# Changing a nanobody's contacts with a ubiquitin-like protein

The target, a ubiquitin-like domain-containing protein from Phaeomonas parva (possibly one domain of it): MMAPSAGGAAGTTLANEMLDVALVPVAVSSSSLEPVKKKLPANLPVIRLKQMARRLFGIEVDQMVLSFRVDKASISEQLDDDDQTLRYFGVSDGGEIFVNEKE

The starting nanobody: QVQLQESGGGLVQPGGSLRLSCAASGDNFSKMDMGWYRQAPGHQRELVAVKESDGSTSYTESVKGRFTISRDNARKMVYLQMNSLKPEDTAVYYCNAIDWGDLTSNEGVDDYWGQGTQVTVSS

This is the structural model for those sequences.
Amino acid sequence: MMAPSAGGAAGTTLANEMLDVALVPVAVSSSSLEPVKKKLPANLPVIRLKQMARRLFGIEVDQMVLSFRVDKASISEQLDDDDQTLRYFGVSDGGEIFVNEKE
Amino acid sequence: QVQLQESGGGLVQPGGSLRLSCAASGDNFSKMDMGWYRQAPGHQRELVAVKESDGSTSYTESVKGRFTISRDNARKMVYLQMNSLKPEDTAVYYCNAIDWGDLTSNEGVDDYWGQGTQVTVSS
Repeated sequence: MMAPSAGGAAGTTLANEMLDVALVPVAVSSSSLEPVKKKLPANLPVIRLKQMARRLFGIEVDQMVLSFRVDKASISEQLDDDDQTLRYFGVSDGGEIFVNEKE
Repeated sequence: QVQLQESGGGLVQPGGSLRLSCAASGDNFSKMDMGWYRQAPGHQRELVAVKESDGSTSYTESVKGRFTISRDNARKMVYLQMNSLKPEDTAVYYCNAIDWGDLTSNEGVDDYWGQGTQVTVSS
């Protein structure tokens, strides 16, 4: 995509940096659900990730809670704005995104 | 590897209708999640509607009941029917395609964008 913001420093594509992340289902259904590693663009909106994760783990988008943790020592933070990107929330290469169901 | 070309934008009065089209070229169209985004001057680009490869649809709240996304896999086309247009709908509208690949693989995701088509709602 051409730089639609009139040649500013900010890029205009979603695919400029790729993040290796683990999508980890947490007590959502059966024990047969395994974590999935995926290479995701840093500019991917949260809503698009939720839509893909629905197909992986069977949680409806409006019942899904995603949270992110850099490593096991870090406090996880919710990805609570569907319009924002993984980069906005600080999702980093090698991190974990936990996929939970509300309640 | 995939190219997207939007058309159908223009100037319309409040309450009017427009139908946007997006022609896709390349392989794997039927496996892609298709979407429409829009960006108004001074605002961030926002998702408007998604038509997933499995047929699921979703819309941002402000357009529900007024906009309809559809796709024609045989013609590699995506459409956005926009009814009851309001001045707040004024924006450049972009077609987007995401190829997730095998959902369980660690392969990279491919996403593609069109150049955009201007929609202006003004009296």

The target site combined a helix bearing Arg48, Gln51, Met52, Arg54 and Arg55 with a strand running from Lys37 to Pro41 and the loop after it. The nanobody's first two binding loops, CDR1 and CDR2, faced the helix, while CDR3 reached both helix and strand.

All structures and outcomes here are model predictions, and experiments might disagree. Numbering is sequential along each chain, not by an antibody scheme. Every change was made in the nanobody, and each candidate was compared with the working design, the best so far.

## Val50 to Arg, Glu52 to Asp, Ile98 to Gln and Asn106 to Asp

In CDR2, Val50 lay against target Arg48 and Gln51, and Glu52 formed salt bridges with Arg54 and Arg55. In CDR3, Ile98 touched target Arg48 and Asn106 touched Lys37. The candidate was a far poorer predicted binder, with no reliable placement. Arg50 may have been repelled by the arginine-rich helix, though it was not tested alone.

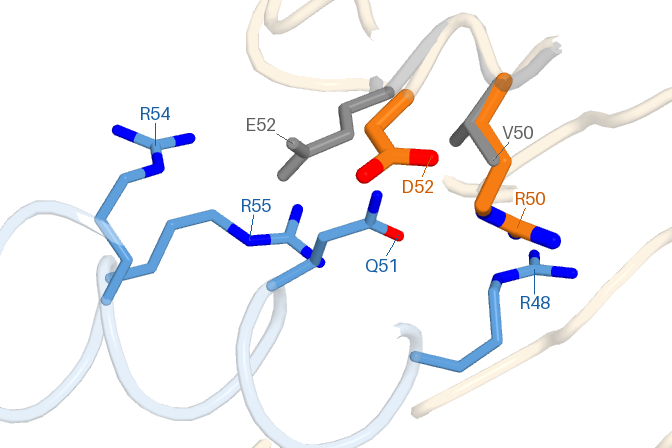
Glu52 to Asp and Val50 to Arg, overlaid on the earlier pose near target Arg48, Gln51, Arg54 and Arg55, with old side chains gray, new ones orange and target residues blue. Dashes in these pictures mark polar contacts in a single prediction; the discussion ignores those that don't recur across predictions.

## Gly108 to Pro and Val109 to Ala

Gly108 in CDR3 only grazed target Met18 and Lys39. Its neighbor Val109 rested on Pro41 and shared a backbone hydrogen bond with Lys39. The modelled interface improved, and both changes entered the working design. Pro108 settled against Lys39, while Ala109 kept the backbone bond without touching Pro41. Proline restricts backbone motion and may have steadied the loop beside the strand.

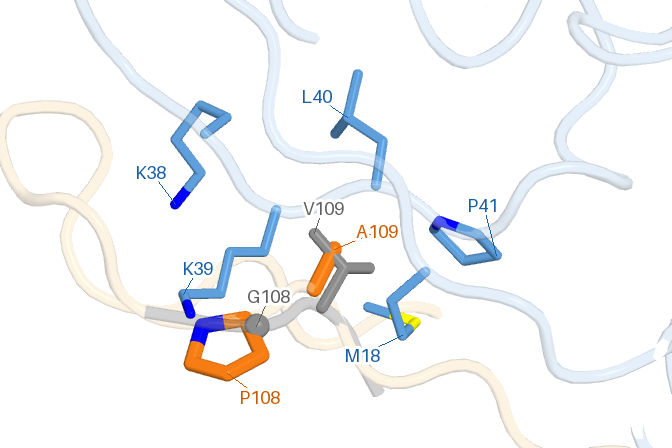
Val109 to Ala and Gly108 to Pro beside target Lys39, Leu40 and Pro41.

## Asp33 to Gln, Val50 to Ile, Ser53 to Thr and Ala109 to Gly

Asp33 in CDR1 made a salt bridge with target Arg55, which Ser53 in CDR2 also hydrogen-bonded. Val50 touched the helix, and Ala109 paired with the strand. This candidate was inferior by the score. The nanobody bound differently, with Gln33 at target Lys38, Ile50 at Val36, Gly109 brushing Arg55 and Thr53 free. Weaker anchoring at Arg55 may have allowed the move.

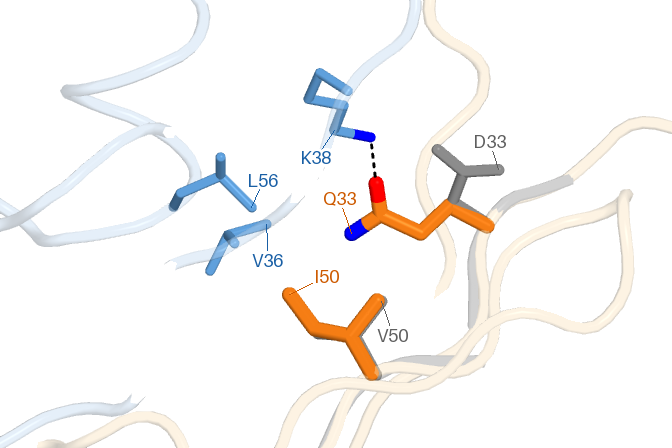
Asp33 to Gln and Val50 to Ile near target Val36, Lys38 and Leu56, with the old binder overlaid on the new pose.

## Asp33 to Tyr

Besides pairing with target Arg55, Asp33 bonded to Arg48 through its backbone. With tyrosine there, the modelled interface deteriorated sharply, and no dependable pose emerged. A bulky neutral ring probably could not replace a small acid between these arginines.

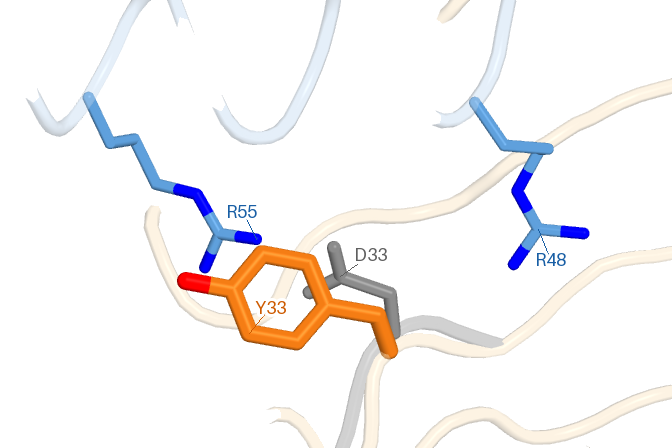
Asp33 to Tyr, overlaid on the earlier pose near target Arg48 and Arg55.

## Asn106 to Gln

Asn106 lay along the strand at target Lys37 and Lys39. Lengthening it by one carbon gave a poorer predicted binder. In an altered pose, Gln106 touched target Pro45 and hydrogen-bonded to the backbone of Asp83. The contacts do not explain why so modest a change moved the nanobody.

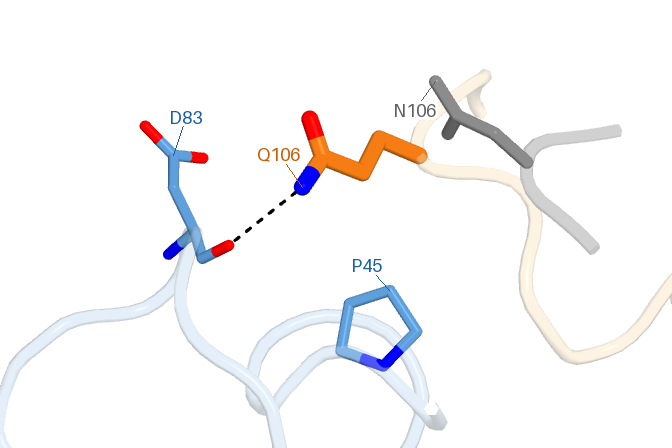
Asn106 to Gln near target Pro45 and Asp83, with the old binder overlaid on the new pose.

## Asn96 to Asp, Asp102 to Ser, Thr104 to Ser and Ala109 to Tyr

Within CDR3, Asn96 hydrogen-bonded to target Arg48, and Thr104 skimmed Val36 and Leu56. The backbones of Asp102 and Ala109 bonded to target Lys38 and Lys39, respectively. The candidate was much inferior by the score. The pose shifted, none of the new residues held a lasting contact, and nanobody Glu107 lost its bond to Lys38. Tyr109 may have been too large to lie beside the strand.

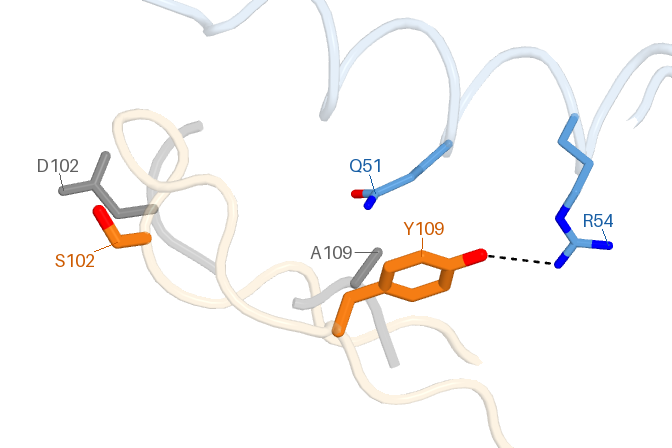
Ala109 to Tyr and Asp102 to Ser with target Gln51 and Arg54, the old binder overlaid on the new pose.

## Asp33 to Asn, Ser53 to Trp, Asp102 to Asn and Pro108 to Asp

Asp33 and Ser53 both engaged target Arg55, while Asp102 bonded to Lys38 and Pro108 touched Lys39. The modelled interface deteriorated greatly. Asn33 and Asn102 kept their backbone bonds, and Asp108 gained a salt bridge with Lys39. However, Trp53 merely leaned on Arg55, and the salt bridges from positions 33 and 52 to the helix vanished. The new charge pair apparently could not offset those losses.

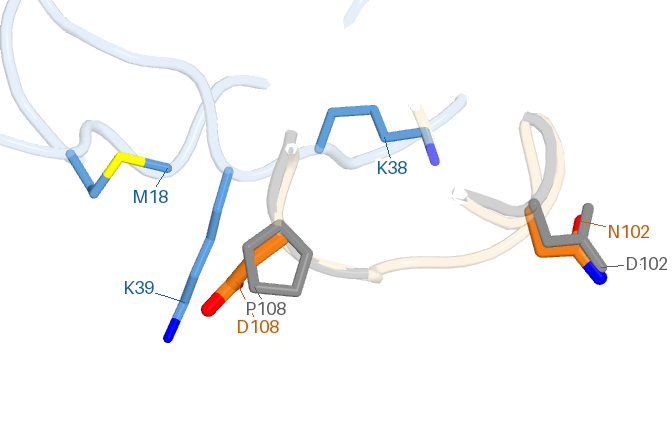
Pro108 to Asp and Asp102 to Asn beside target Met18, Lys38 and Lys39.

## Met34 to Trp

Met34, at the end of CDR1, had only marginal contact with target Arg48. Tryptophan produced a far poorer predicted binder in another pose, where it just reached Arg55. This position usually points into a nanobody's core, so the large ring may have distorted the support for the loops.

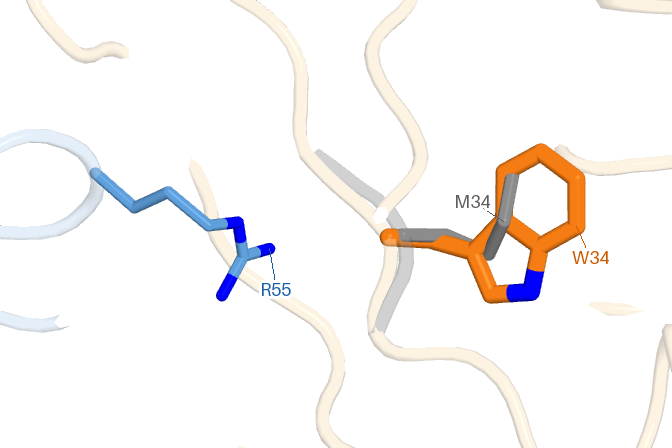
Met34 to Trp near target Arg55, with the old binder overlaid on the new pose.

## Ser56 to Leu

Ser56 in CDR2 hydrogen-bonded to target Arg54. The leucine candidate was about level by the score and was not adopted. Leu56 rested against the same arginine, suggesting that nonpolar contact roughly compensated for the lost bond.

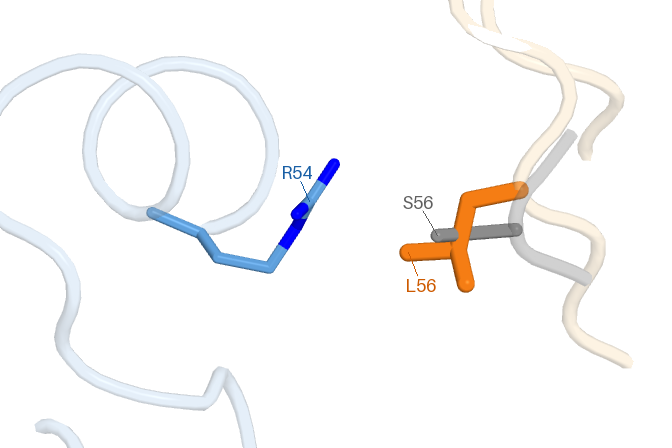
Ser56 to Leu beside target Arg54.

## Gly101 to Lys, Ser105 to Asp, Asn106 to Val and Ala109 to Val

Gly101 in CDR3 had no regular partner. Ser105, Asn106 and Ala109 followed the target strand from Lys37 to Lys39. The result was a poorer predicted binder. Lys101 remained free, Asp105 kept a backbone bond to Lys38, and Val106 scarcely reached the strand. Val109 regained target Pro41 but lacked the bond to Lys39, and nanobody Glu107 let go of Lys38. Looser backbone pairing was a plausible cause.

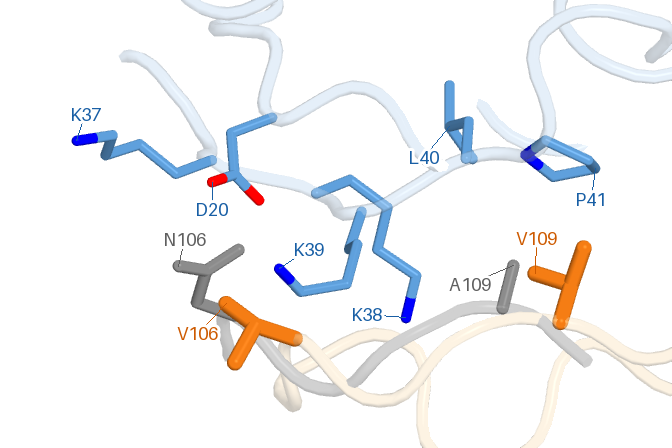
Ala109 to Val and Asn106 to Val along target Lys37 to Pro41.

## Glu52 to Met

Glu52 touched target Gln51 and paired with Arg54 and Arg55. When methionine replaced it, the modelled interface deteriorated. The nanobody repositioned, bringing Met52 of its CDR2 against target Val36 and Leu56. A neutral side chain presumably had less to hold it on the positively charged helix.

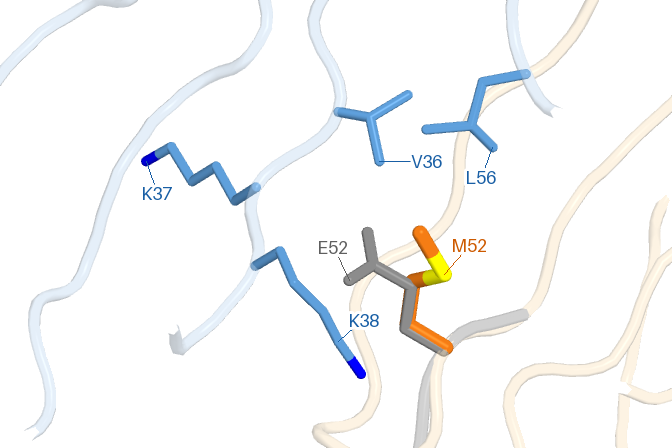
Glu52 to Met near target Val36 and Leu56, with the old binder overlaid on the new pose.

## Ser56 to Arg, Ser58 to Gly, Ile98 to Met and Thr104 to Ile

In CDR2, Ser56 and Ser58 hydrogen-bonded to target Arg54 and Gln51, respectively. Ile98 lay against Arg48, and Thr104 was at the fringe of the site. Far inferior by the score, this candidate could not be placed with confidence. Arg56 would have faced a like charge, and Gly58 had no hydroxyl to offer, so either may have contributed.

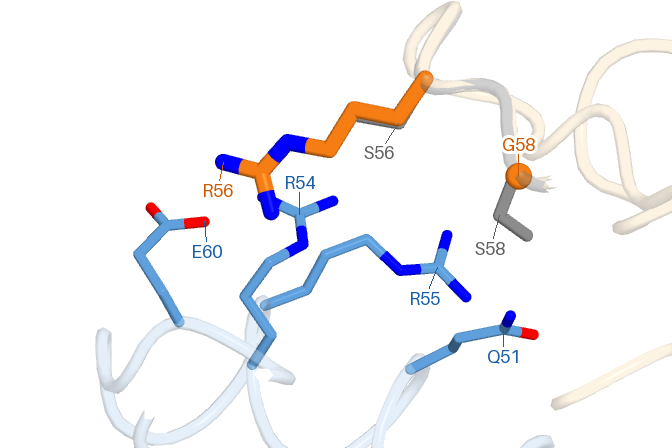
Ser56 to Arg and Ser58 to Gly, overlaid on the earlier pose near target Gln51, Arg54 and Arg55.

## Asp54 to Gly, Ile98 to Val, Thr104 to Asn and Asn106 to Tyr

Asp54 in CDR2 formed a salt bridge with target Arg54. Ile98 touched Arg48, Thr104 grazed Val36 and Leu56, and Asn106 met the strand's lysines. This was a much poorer predicted binder. In a new pose, Gly54 had no partner, Val98 met target Arg55, Asn104 skimmed the loop, and Tyr106 reached Pro45 and Asp83. Gln106 had reached the same pair, hinting that larger residues here favor a competing arrangement.

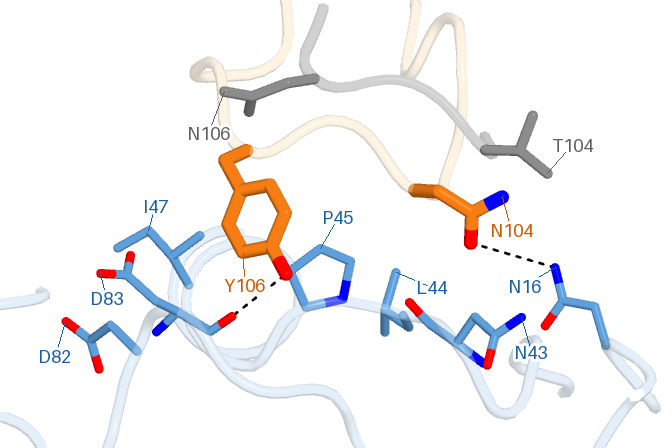
Asn106 to Tyr and Thr104 to Asn near target Asn43, Pro45 and Asp83, with the old binder overlaid on the new pose.

## Ser58 to Pro and Leu103 to Thr

Ser58 hydrogen-bonded to target Gln51, and Leu103 in CDR3 made hydrophobic contact with target Met52. The modelled interface deteriorated severely. The pose changed, leaving Pro58 unpartnered and Thr103 faintly touching target Pro41, Leu44 and Arg48. Losing a polar and a nonpolar hold together probably loosened the grip on the helix.

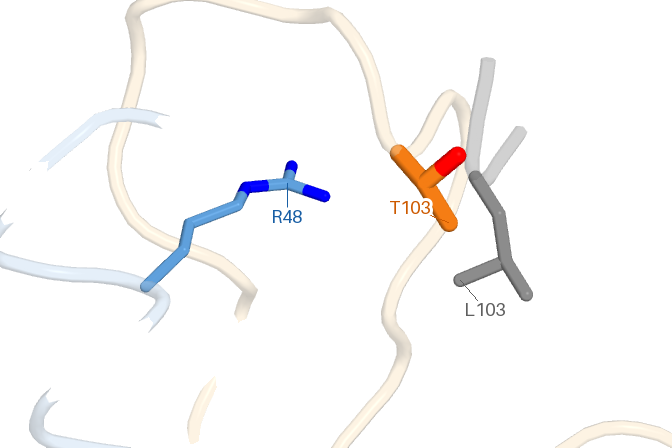
Leu103 to Thr near target Arg48, with the old binder overlaid on the new pose.

## Lys31 to Arg, Met32 to Leu, Val50 to Thr and Trp100 to Phe

Lys31 and Met32 in CDR1 made no sustained contact. Val50 touched target Arg48 and Gln51, while Trp100 in CDR3 covered Leu40, Leu44, Arg48 and Met52. The candidate was superior by the score and became the working design.

Arg31 and Leu32 stayed clear of the target. Thr50, shaped like valine but bearing a hydroxyl, added a hydrogen bond to Gln51. Phe100 left Arg48 but kept the hydrophobic contacts and a backbone bond to Lys38. Nanobody Glu52 exchanged target Arg54 and Arg55 for Arg48. The added bond or the smaller ring may have helped, but neither was isolated.

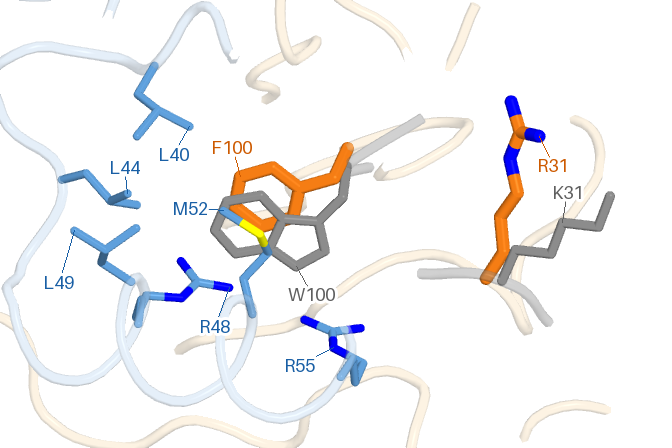
Trp100 to Phe and Lys31 to Arg with target Leu40, Leu44, Arg48, Met52 and Arg55.

## Thr50 to Val and Asn106 to Pro

Thr50 hydrogen-bonded to target Gln51, and Asn106 lay against Lys37 and Lys39. A far poorer predicted binder resulted, in a pose that put Val50 on target Arg55 and Pro106 loosely near Pro45 and Ile47. Valine had suited the original pose earlier, so suspicion fell more on proline's constraint on the loop.

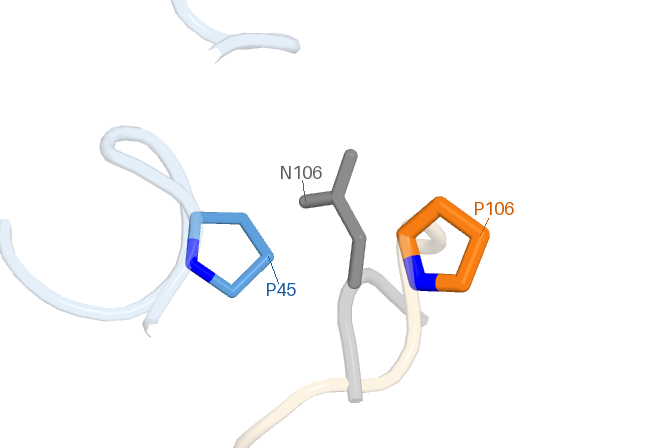
Asn106 to Pro near target Pro45, with the old binder overlaid on the new pose.

## Asp33 to Ser, Ser56 to Arg, Asn96 to Tyr and Ser105 to Gly

Asp33 engaged target Arg48 and Arg55, and Ser56 now only brushed Gln51 and Arg54. Asn96 bonded to Arg48, and the Ser105 backbone to Lys38. The modelled interface deteriorated so far that no trustworthy pose remained. Removing an acid and adding an arginine likely worsened the charge match with the helix.

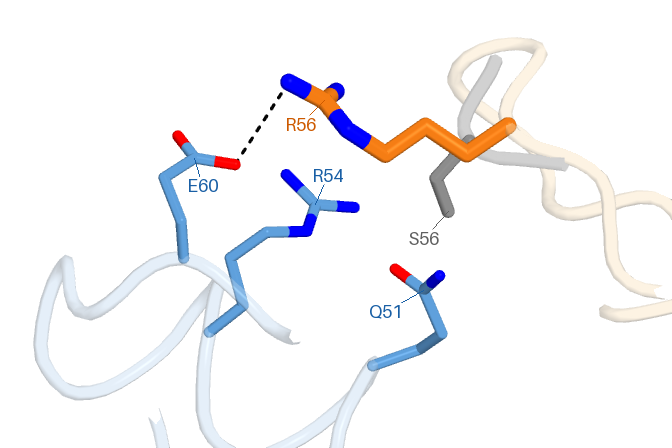
Ser56 to Arg near target Gln51, Arg54 and Glu60.

## Phe100 to Leu, Ser105 to Leu, Pro108 to Val and Asp111 to Gly

In CDR3, Phe100 covered target Leu40, Leu44 and Met52, Ser105 bonded to Lys38, and Pro108 touched Lys39. Asp111 hovered near target Ala15, Pro41 and Asn43. The candidate was markedly inferior by the score. As the pose shifted, Leu100 lost both target leucines, Leu105 kept its backbone bond, and Gly111 was free. Val108 paired with Lys39 and reached Leu40 and Met52, but nanobody Thr50 and Ser53 lost their bonds to the helix. The loop may have rearranged to fill space left by the ring.

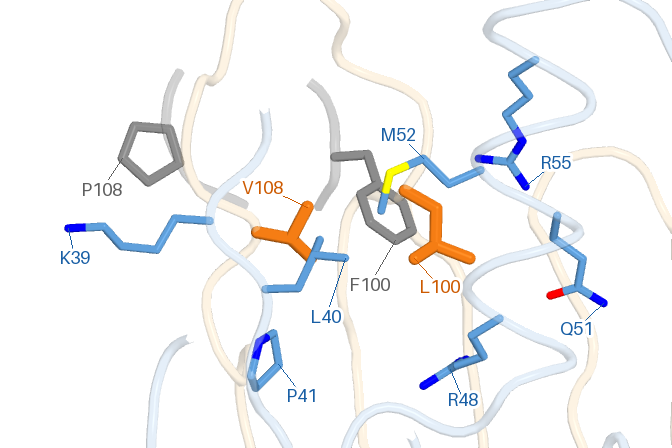
Phe100 to Leu and Pro108 to Val near target Lys39, Leu40, Arg48 and Met52, with the old binder overlaid on the new pose.

## Asp111 to Met

Asp111, late in CDR3, made only glancing contact with target Ala15, Pro41 and Asn43. Methionine gave a better predicted binder and was kept. Met111 lay across target Asn43, Leu44 and Pro45, and nanobody Glu52 recovered its salt bridge with Arg54. A flexible, nonpolar side chain probably suited this uncharged loop better than a short acid did.

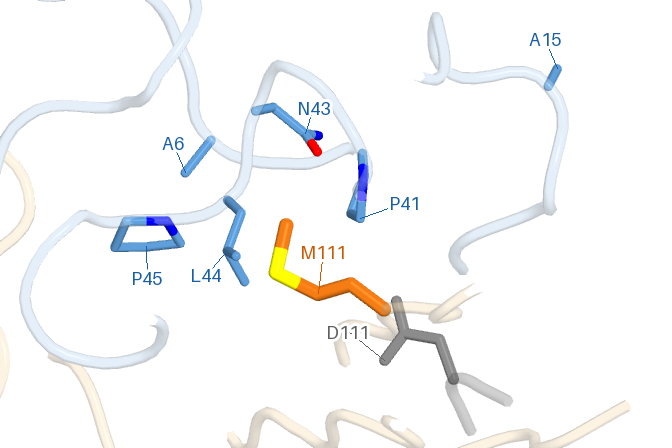
Asp111 to Met beside target Pro41, Asn43, Leu44 and Pro45.

## The resulting nanobody

The Met111 candidate was the best overall: QVQLQESGGGLVQPGGSLRLSCAASGDNFSRLDMGWYRQAPGHQRELVATKESDGSTSYTESVKGRFTISRDNARKMVYLQMNSLKPEDTAVYYCNAIDFGDLTSNEPADMYWGQGTQVTVSS

It carried Arg31, Leu32, Thr50, Phe100, Pro108, Ala109 and Met111. It was a far better predicted binder than the starting nanobody, and its interface was modelled with confidence.

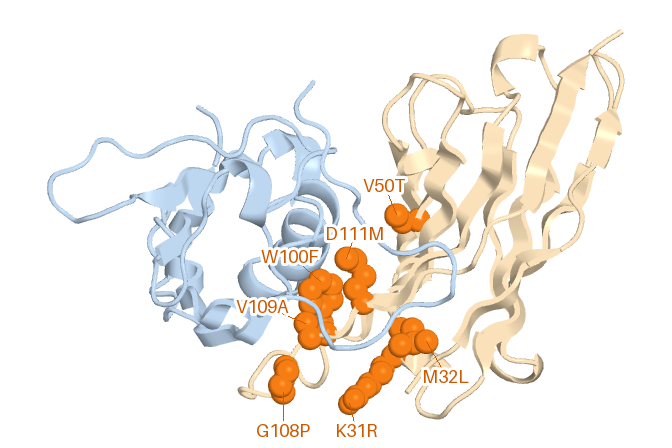
The final complex, with the target pale blue, the nanobody pale orange and side chains that differ from the start as orange spheres.

## What the predictions favor at this target

Against the helix, the predictions favored acids at nanobody positions 33, 52 and 54, facing target Arg54 and Arg55. Small polar residues supplied hydrogen bonds: Thr50 and Ser58 to target Gln51, Ser53 to Arg55, and Asn96 to Arg48.

The nonpolar surface around target Leu40, Leu44, Pro45 and Met52 suited hydrophobic CDR3 residues: Ile98, an aromatic ring at 100, Leu103 and Met111. Along the strand, the favored loop offered backbone bonds to target Lys38 and Lys39, with Asn106, Pro108 and a small Ala109.

The predictions argued against bulky rings at nanobody positions 33 and 34, loss of the acid at 52, and replacement of Asn106, even by glutamine. Arginine at 50 or 56 also appeared unfavorable, although it was tried only alongside other changes.